# Reshaping an antibody against an RteC domain

The surface this antibody covered was a largely helical face of an RteC domain-containing protein from Sphingobacterium, with hydrophobic patches lying between charged side chains. The binder was an Fv, numbered sequentially along each chain.

Target: MKYPLNKIIDKIHHQEEKFLSNSSCLIDAAKQMTFYLQGLLSAVKKYVLNEDLKNDEEEVQFFRTIKPQILGRLIYYNKVYRIDTTYAVTNGKMY

Starting antibody: VH: EVQLVESGGGLVQPGGSLRLSCAASGFTRPALAQSWVRQAPGKGLEWVSLINGIGESTYYADSVKGRFTISRDNSKNTLYLQMNSLRAEDTAVYYCARDGPFPYDPNSRVWGQGTLVTVSS VL: DIQMTQSPSSLSASVGDRVTITCQASQDIYTILNWYQQKPGKAPKLLIYDALNLRTGVPSRFSGSGSGTDFTFTISSLQPEDIATYYCQQSLDYPYTFGQGTKVEIK

Modelled complex:
Amino acid sequence: MKYPLNKIIDKIHHQEEKFLSNSSCLIDAAKQMTFYLQGLLSAVKKYVLNEDLKNDEEEVQFFRTIKPQILGRLIYYNKVYRIDTTYAVTNGKMY
Amino acid sequence: EVQLVESGGGLVQPGGSLRLSCAASGFTRPALAQSWVRQAPGKGLEWVSLINGIGESTYYADSVKGRFTISRDNSKNTLYLQMNSLRAEDTAVYYCARDGPFPYDPNSRVWGQGTLVTVSS
Amino acid sequence: DIQMTQSPSSLSASVGDRVTITCQASQDIYTILNWYQQKPGKAPKLLIYDALNLRTGVPSRFSGSGSGTDFTFTISSLQPEDIATYYCQQSLDYPYTFGQGTKVEIK
């Protein structure tokens, strides 16, 4: 079973709209997004590096596109909202 | 319809002051960041200042630090730029811009039409 | 501050040509890079956000690619209405810096 990597950015955008619609506070929405993104990064990395499911195109897509998209967002939330994103961004070791 | 409308530009002598305003309307979400970006005649875009809605933190380009002050009045949905000790190199069209709560939210990255500031003896 | 170096400063091409503009960041900005179009006398218009994504309503002939420090903006088939100056901008860290711009003209 393949993880739908071509839909990841759409999932991120959908989740952003959901948290914005359901939150009375920008900081709370950003915290929920941070938690979501950390889990998403971990899940997609686990899928892409699974030897039984390995696919070169998906691996390239993850490292060149999806991972930078997620990490950039986590760094932004740490800097602007002061949310702890150390799992995802500190020297890259958690992803 | 979402809009940003700048005002307060004009002709001023070196050493003078101006206050720019940017009125926002039609937005259904709070802004995270509101900023001023300027463009000298025939030149590129230069970021000038930003106010962050989280903690009301302010940031300035080195070229304007100590002379310009960004502020906002949320009750009026208005952003301000107080410009003091104006110099000829401050001559530009000044745009205000509004960012949404996330860095990649394309629906809330909105710019005004600009207001011209001319600093000339 | 994150410096953005854009190339070329100007270019001239025929209708139908493929146009490529590059932008280099002085440090890793992941994919937090926007491409703007500015026509004379107008405010900049966002075309591409997060390096890769077309804003709704932007023609599909526009595209972006890249991550890290090296980014590319492409017009697959230049049209007369695409005459403008194009800017990249990073929005990862303050100040949100722009490239110096690329003026695109029709031969």
């Amino acid at each position: 079973m393949k993880y739908p990597l071509n839909k990841i950015i759409d999932k991120i955008h959908h989740q952003e709209e959901k948290f914005l619609s359901n939150s009375s506070c920008l900081i709370d929405a950003a915290k929920q997004m941070t938690f979501y993104l950390q889990g998403l990064l971990s899940a997609v990395k686990k899928y892409v590096l699974n030897e039984d499911l390995k696919n070169d195109e998906e691996e390239v897509q993850f490292f060149r596109t999806i991972k930078p998209q997620i990490l950039g967002r986590l760094i932004y939330y740490n800097k602007v909202y002061r949310i702890d994103t150390t799992y995802a961004v500190t020297n890259g070791k958690m992803y | 319809e979402v809009q940003l409308v700048e005002s307060g530009g004009g002709l001023v002598q070196p050493g003078g002051s101006l206050r720019l305003s940017c009125a926002a309307s039609g937005f259904t979400r709070p802004a995270l960041a509101q900023s001023w970006v300027r463009q000298a005649p025939g030149k590129g875009l230069e970021w000038v200042s930003l106010i962050n809605g989280i903690g009301e933190s302010t940031y300035y380009a080195d070229s304007v630090k100590g002379r310009f002050t960004i502020s906002r009045d949320n009750s009026k949905n208005t952003l301000y730029l107080q410009m003091n000790s104006l110099r000829a190199e401050d001559t530009a069209v000044y745009y205000c811009a509004r960012d949404g709560p996330f860095p990649y939210d394309p629906n809330s990255r909105v710019w005004g039409q600009g207001t011209l500031v001319t600093v000339s003896s | 501050d994150i410096q953005m170096t854009q190339s070329p400063s100007s270019l001239s091409a025929s209708v139908g040509d493929r146009v490529t503009i590059t932008c280099q960041a002085s440090q890793d900005i992941y994919t937090i890079l926007n491409w703007y179009q500015q026509k004379p006398g107008k405010a900049p218009k966002l075309l591409i956000y997060d390096a890769l994504n077309l804003r709704t309503g932007v023609p599909s002939r526009f595209s972006g690619s890249g991550s890290g420090t090296d980014f590319t903006f492409t017009i697959s088939s230049l049209q007369p209405e695409d005459i403008a100056t194009y800017y990249c901008q990073q929005s990862l860290d303050y100040p949100y810096t722009f490239g110096q711009g690329t003026k695109v003209e029709i031969k």

Every structure and every change in binding described here came from computational prediction, not measurement. Each mutant was compared with its parent, the best design up to that point. Antibody residues are labelled heavy-chain or light-chain.

## Light-chain Thr31 to Ser

Changing light-chain Thr31 to Ser, in CDR-L1, was predicted to be neutral. Serine touched target Pro68 and Gln69 just as threonine had, so the methyl group seemed dispensable. The starting design remained the parent.

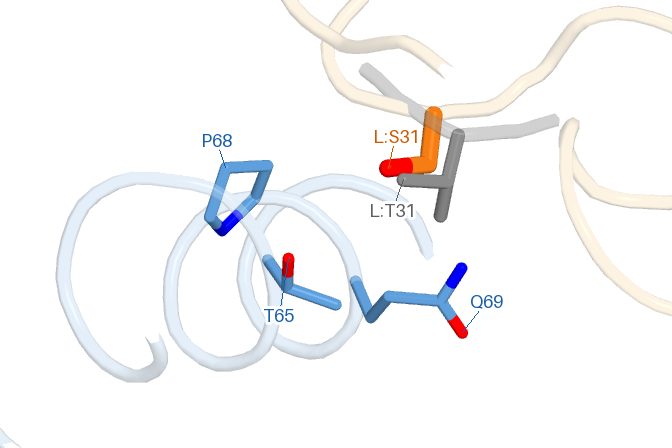
Light-chain Thr31 to Ser beside target Thr65, Pro68 and Gln69, with the old side chain gray, the new one orange and the target blue. The close-ups each come from a single predicted structure, whose polar contacts are dashed; the text counts only contacts that most of the models share.

## Heavy-chain Gly53 to Ile

Heavy-chain Gly53 to Ile, in CDR-H2, was predicted to be beneficial and was carried forward. Neither residue touched the target steadily, but the pose shifted. Heavy-chain Phe102 and Tyr104 gained contacts with target Glu17, and light-chain Thr31 hydrogen-bonded to target Gln69, while some hydrophobic contacts disappeared. The benefit was probably indirect, perhaps because isolecuine restricted a flexible loop.

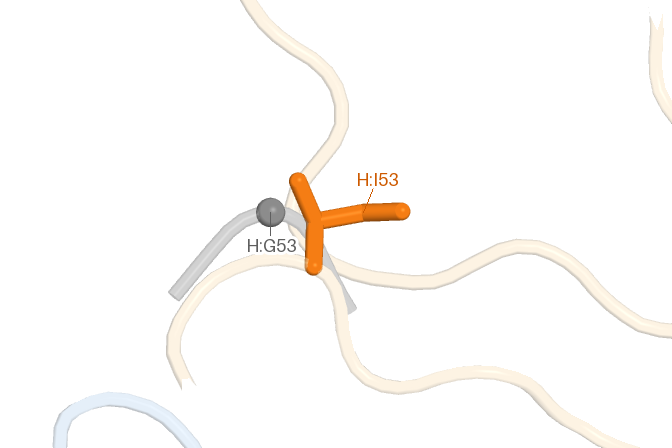
Heavy-chain Gly53 to Ile, with no target residue close enough to draw.

## Heavy-chain Gly55 to Leu, light-chain Thr31 to Ala

Together, heavy-chain Gly55 to Leu and light-chain Thr31 to Ala were predicted to be beneficial, giving a new parent. Where glycine had made no steady contact, leucine lay against target Val80, Tyr81 and Arg82. Alanine gave up threonine's hydrogen bonds but still touched target Pro68 and Gln69. The added hydrophobic contact plausibly helped, although neither substitution was tested alone.

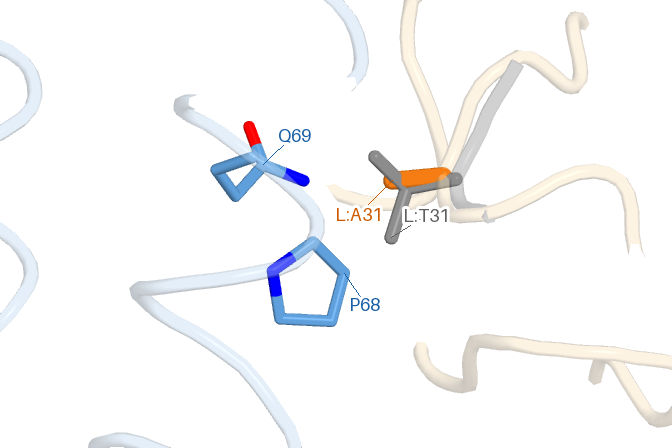
Light-chain Thr31 to Ala beside target Pro68 and Gln69.

## Light-chain Ala31 to Ser and Leu52 to Arg

The prediction for light-chain Ala31 to Ser with Leu52 to Arg was deleterious, and both were dropped. Serine still touched target Pro68 and Gln69, and arginine, in CDR-L2, kept leucine's contacts with target Leu5 and Gln69. The contacts did not explain the decline.

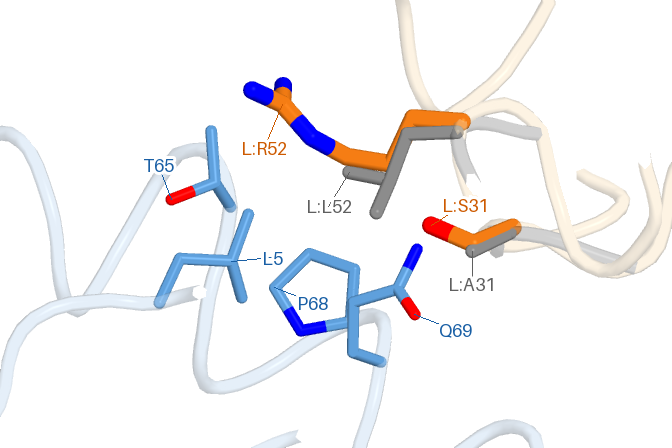
Light-chain Ala31 to Ser and Leu52 to Arg near target Leu5, Thr65, Pro68 and Gln69.

## Heavy-chain Asn52 to Tyr, light-chain Asp50 to Asn

Pairing heavy-chain Asn52 to Tyr with light-chain Asp50 to Asn was predicted to be strongly deleterious. Tyrosine rested against target Val80 but lost asparagine's hydrogen bond to its backbone. On the light chain, removing the negative charge ended a salt bridge with target Arg73. Either loss could have mattered, and the parent stayed.

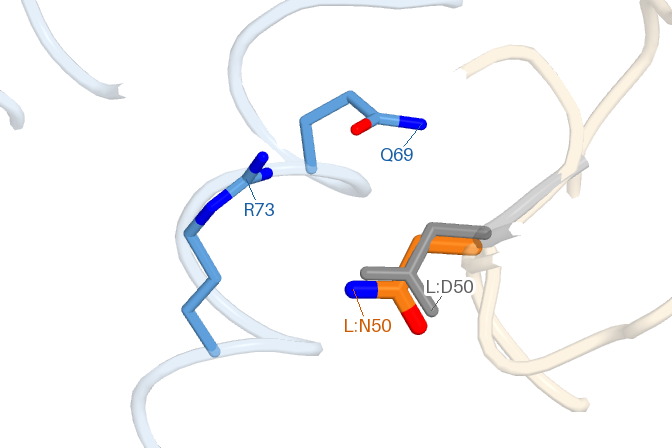
Light-chain Asp50 to Asn beside target Gln69 and Arg73.

## Heavy-chain Leu55 to Tyr, light-chain Ser91 to Asp

Heavy-chain Leu55 to Tyr plus light-chain Ser91 to Asp was predicted to be neutral and was not kept. Tyrosine traded contact with target Val80 for a hydrogen bond to the backbone of target Tyr81. Aspartate, in CDR-L3, retained serine's backbone hydrogen bond with target Lys79 without adding a salt bridge.

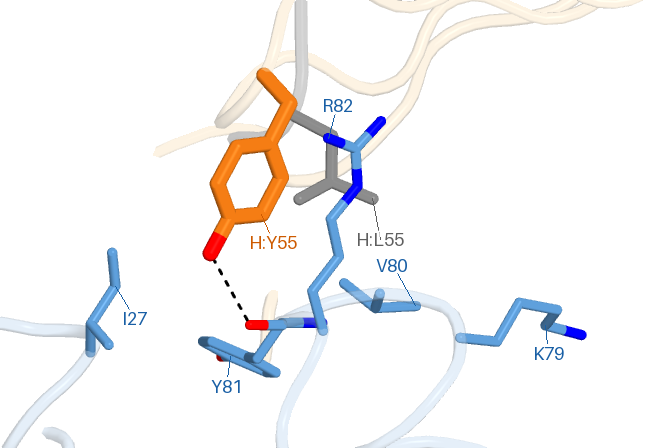
Heavy-chain Leu55 to Tyr among target Ile27, Lys79, Val80, Tyr81 and Arg82.

## Heavy-chain Ile54 to Tyr, light-chain Asp50 to Lys

A strongly deleterious effect was predicted for heavy-chain Ile54 to Tyr with light-chain Asp50 to Lys. Tyrosine still touched target Ile27 and Tyr81, though heavy-chain Leu55 lost contact with the latter. Lysine replaced the salt bridge to target Arg73 with a like charge, a probable source of repulsion. Neither substitution was retained.

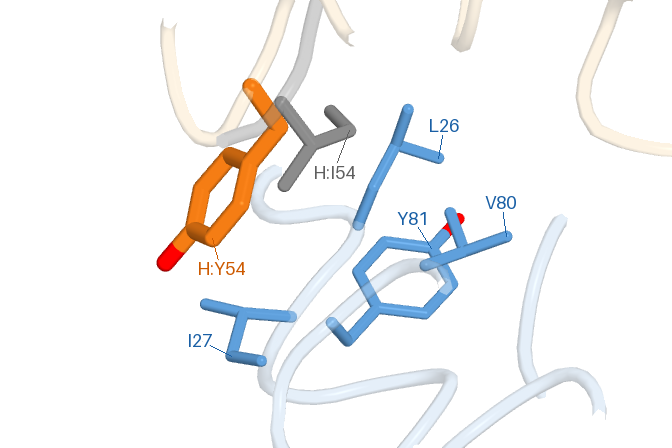
Heavy-chain Ile54 to Tyr among target Leu26, Ile27, Val80 and Tyr81.

## Light-chain Ala51 to Phe

On its own, light-chain Ala51 to Phe was predicted to be deleterious and was discarded. Alanine had only grazed target Gln69, whereas the ring pressed against both it and Thr65. However, light-chain Asp50 and Ser67 lost hydrogen bonds to target Gln69 and Arg64, respectively. The ring's bulk may have displaced its neighbours.

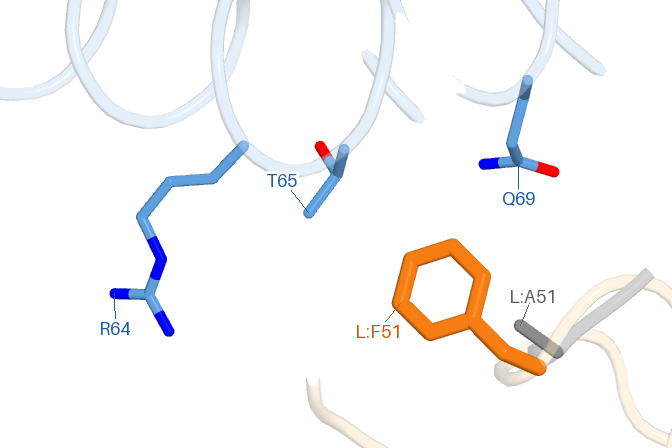
Light-chain Ala51 to Phe beside target Arg64, Thr65 and Gln69.

## Heavy-chain Asn52 to Val, light-chain Leu52 to Thr

The mutant combining heavy-chain Asn52 to Val and light-chain Leu52 to Thr was predicted to be deleterious, leaving the parent in place. Valine touched target Val80, but its side chain could not hydrogen-bond. Threonine lost target Leu5 and hydrogen-bonded to Gln69. Light-chain Asp50, though unchanged, also lost its salt bridge, which further clouded the cause.

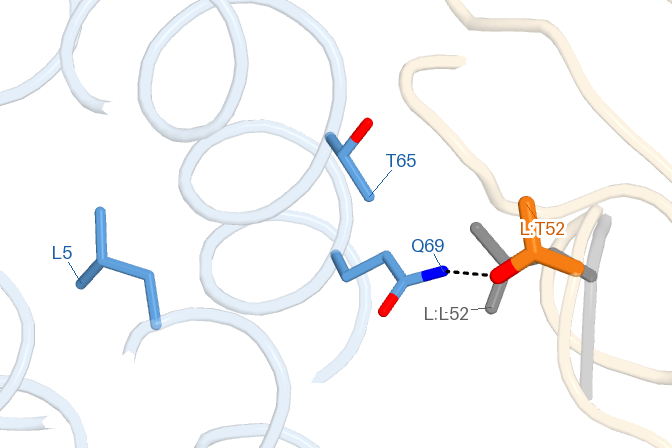
Light-chain Leu52 to Thr near target Leu5, Thr65 and Gln69.

## Light-chain Tyr30 to Glu and Leu52 to Arg

Light-chain Tyr30 to Glu with Leu52 to Arg gave a neutral prediction and was set aside. Glutamate kept target Leu71 and exchanged Ile75 for Pro68, while arginine added target Thr65 to leucine's contacts. Both positions apparently tolerated charge, unless their effects cancelled.

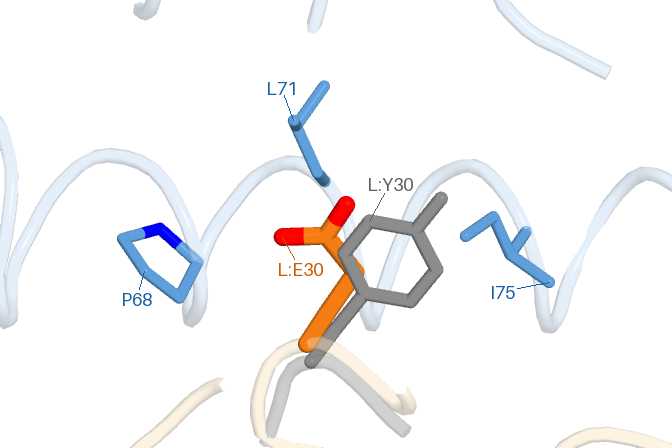
Light-chain Tyr30 to Glu beside target Pro68, Leu71 and Ile75.

## Heavy-chain Arg29 to Ser and Pro103 to Leu

Heavy-chain Arg29 to Ser, in CDR-H1, and Pro103 to Leu, in CDR-H3, were jointly predicted to be neutral. Serine surrendered a salt bridge with target Glu17, while leucine leaned on target Arg73, which proline had scarcely reached. One may have offset the other, and the parent stood.

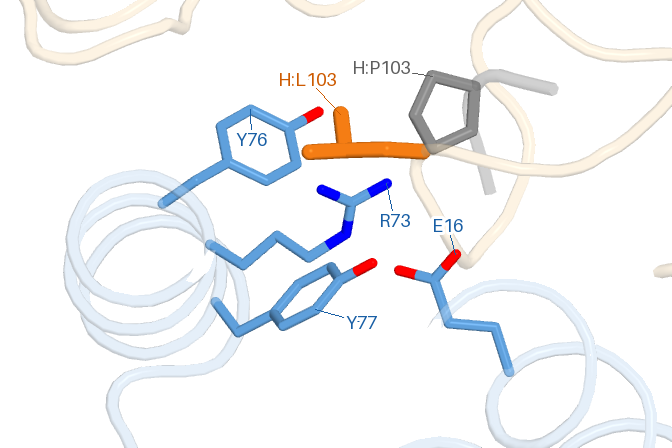
Heavy-chain Pro103 to Leu among target Glu16, Arg73, Tyr76 and Tyr77.

## Heavy-chain Asn52 to Phe and Ile54 to Thr

Changing heavy-chain Asn52 to Phe and Ile54 to Thr was predicted to be strongly deleterious. Phenylalanine touched target Lys79 and Val80 but forfeited the hydrogen bond. The smaller, polar threonine lost target Tyr81 and only brushed Ile27. CDR-H2 thus seemed to lose both polar and hydrophobic support, and the pair was dropped.

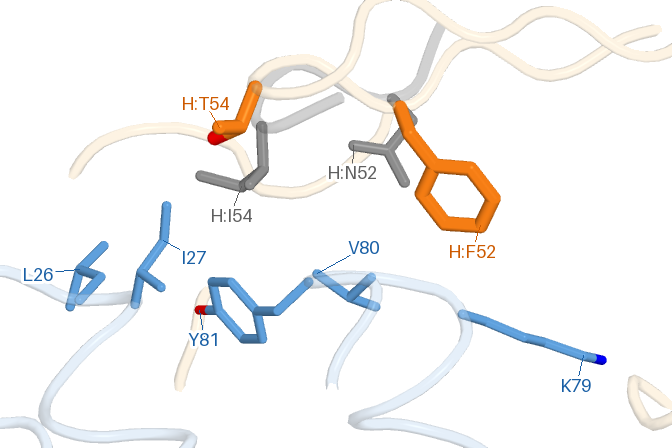
Heavy-chain Asn52 to Phe and Ile54 to Thr among target Leu26, Ile27, Lys79, Val80 and Tyr81.

## Heavy-chain Asn52 to Arg, light-chain Leu52 to His

For heavy-chain Asn52 to Arg with light-chain Leu52 to His, the predicted effect was strongly deleterious, so neither was kept. Arginine bonded to the backbone of target Lys79 instead of Val80 and brought positive charge near target Arg82. Heavy-chain Leu55 lost target Val80 and Tyr81, and histidine exchanged target Leu5 for Thr65. The missing Val80 hydrogen bond, common to all replacements of heavy-chain Asn52, was a likely contributor.

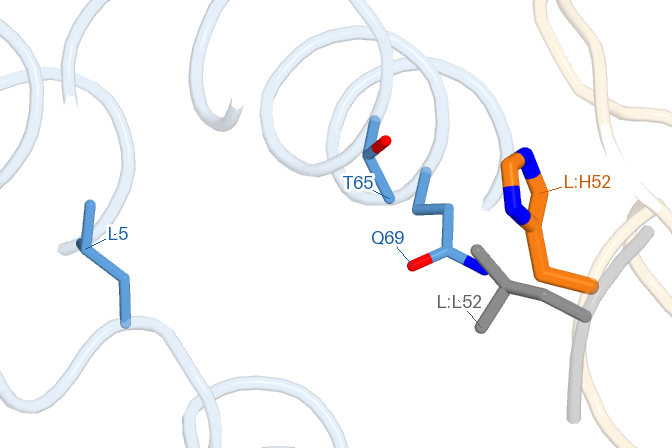
Light-chain Leu52 to His near target Leu5, Thr65 and Gln69.

## Heavy-chain Phe102 to Ile, light-chain Leu52 to Ile

Heavy-chain Phe102 to Ile alongside light-chain Leu52 to Ile was predicted to be neutral and was not adopted. The first isoleucine kept target Leu20 but lost Glu16, and the second kept target Gln69 but lost Leu5. Covering Leu20 apparently did not require an aromatic ring.

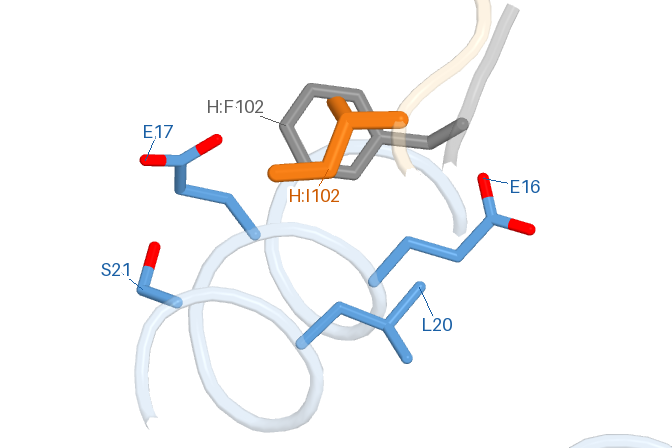
Heavy-chain Phe102 to Ile beside target Glu16, Glu17, Leu20 and Ser21.

## Light-chain Ile32 to Val and Ala51 to Val

A neutral result was predicted for light-chain Ile32 to Val with Ala51 to Val, and the parent remained. Val32 kept target Gly72 but no longer reached Ile75. Val51, like alanine, only grazed target Gln69, suggesting room for modest growth there.

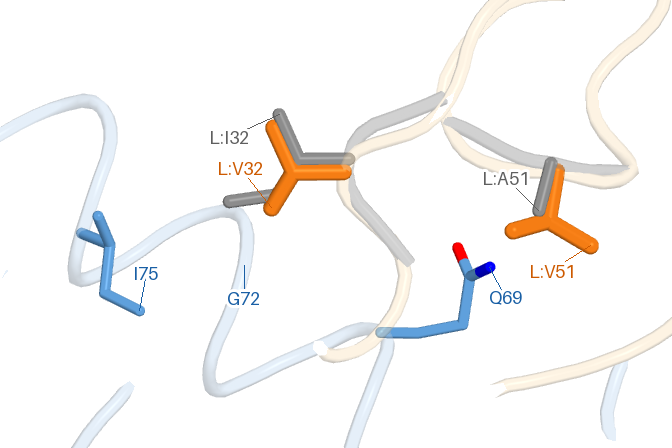
Light-chain Ile32 to Val and Ala51 to Val near target Gln69, Gly72 and Ile75.

## Heavy-chain Pro30 to Thr

Heavy-chain Pro30 to Thr was predicted to be deleterious and was left behind. Both residues touched target Leu26, so the contacts offered no explanation. Proline's rigidity may have helped shape CDR-H1.

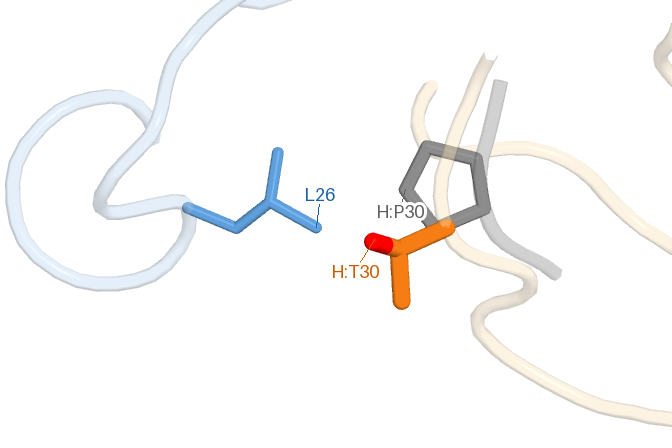
Heavy-chain Pro30 to Thr beside target Leu26.

## Light-chain Ala31 to Phe and Ile32 to Ser

Light-chain Ala31 to Phe with Ile32 to Ser was predicted to be strongly deleterious. Phenylalanine reached no new target residue, and serine lost target Gly72 and Ile75 altogether. Light-chain Asp50 and Ser67 also lost hydrogen bonds. Crowding at one position, a gap at the other, or both could have been responsible. The parent was kept.

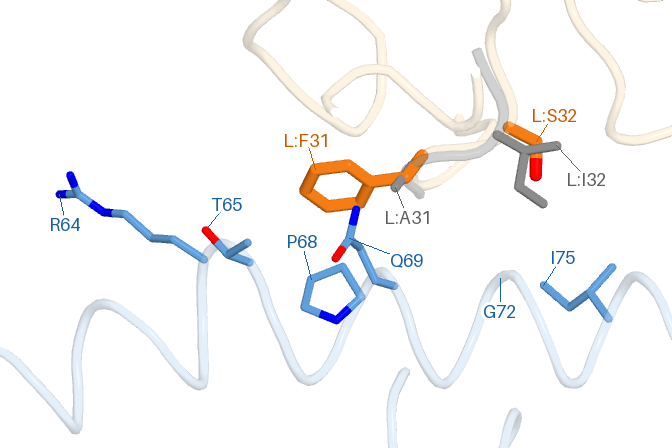
Light-chain Ala31 to Phe and Ile32 to Ser near target Arg64, Thr65, Pro68, Gln69, Gly72 and Ile75.

## Heavy-chain Tyr104 to Arg, light-chain Ile32 to Met

Heavy-chain Tyr104 to Arg with light-chain Ile32 to Met was predicted to be beneficial, and both were kept. Arginine replaced tyrosine's hydrogen bond to target Glu17 with a salt bridge. It left target His13, which light-chain Tyr49 and Asn53 picked up. The longer, flexible methionine retained target Gly72 and Ile75 and also reached Tyr76. Either substitution could have supplied the gain.

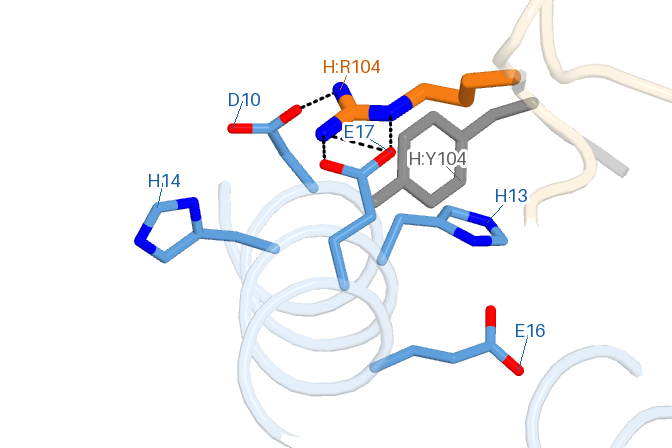
Heavy-chain Tyr104 to Arg near target Asp10, His13, His14, Glu16 and Glu17.

## What the predictions favored

That mutant was the best overall, with a confidently modelled interface and a large predicted improvement over the start. It carried heavy-chain Ile53, Leu55 and Arg104, and light-chain Ala31 and Met32.

Final antibody: VH: EVQLVESGGGLVQPGGSLRLSCAASGFTRPALAQSWVRQAPGKGLEWVSLINIILESTYYADSVKGRFTISRDNSKNTLYLQMNSLRAEDTAVYYCARDGPFPRDPNSRVWGQGTLVTVSS VL: DIQMTQSPSSLSASVGDRVTITCQASQDIYAMLNWYQQKPGKAPKLLIYDALNLRTGVPSRFSGSGSGTDFTFTISSLQPEDIATYYCQQSLDYPYTFGQGTKVEIK

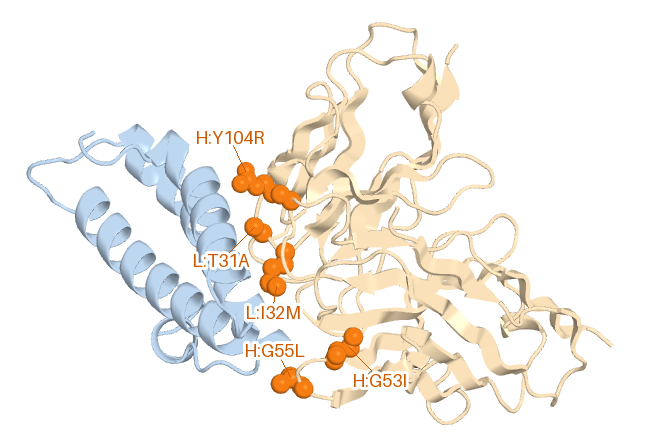
The final complex, with the target pale blue, the antibody pale orange and the substituted side chains as orange spheres.

Although most substitutions were tested in pairs, a pattern emerged. On the heavy chain, the predictions favored isoleucine over glycine at 53, proline at 30, and bulky, largely hydrophobic side chains at 54 and 55 against target Ile27 and Tyr81. They also favored Asn52 bonded to the target's Val80 backbone, a hydrophobic residue at 102 over target Leu20, and arginine at 104 facing target Glu17.

On the light chain, they favored small residues at 31 and 51 near target Gln69, a hydrophobic side chain at 32 over target Gly72, and aspartate at 50 opposite target Arg73. The changes to avoid, by these predictions, were replacing heavy-chain Asn52, removing the charge of light-chain Asp50, shrinking heavy-chain 54 or light-chain 32 to a polar residue, and putting a large ring at light-chain 31 or 51.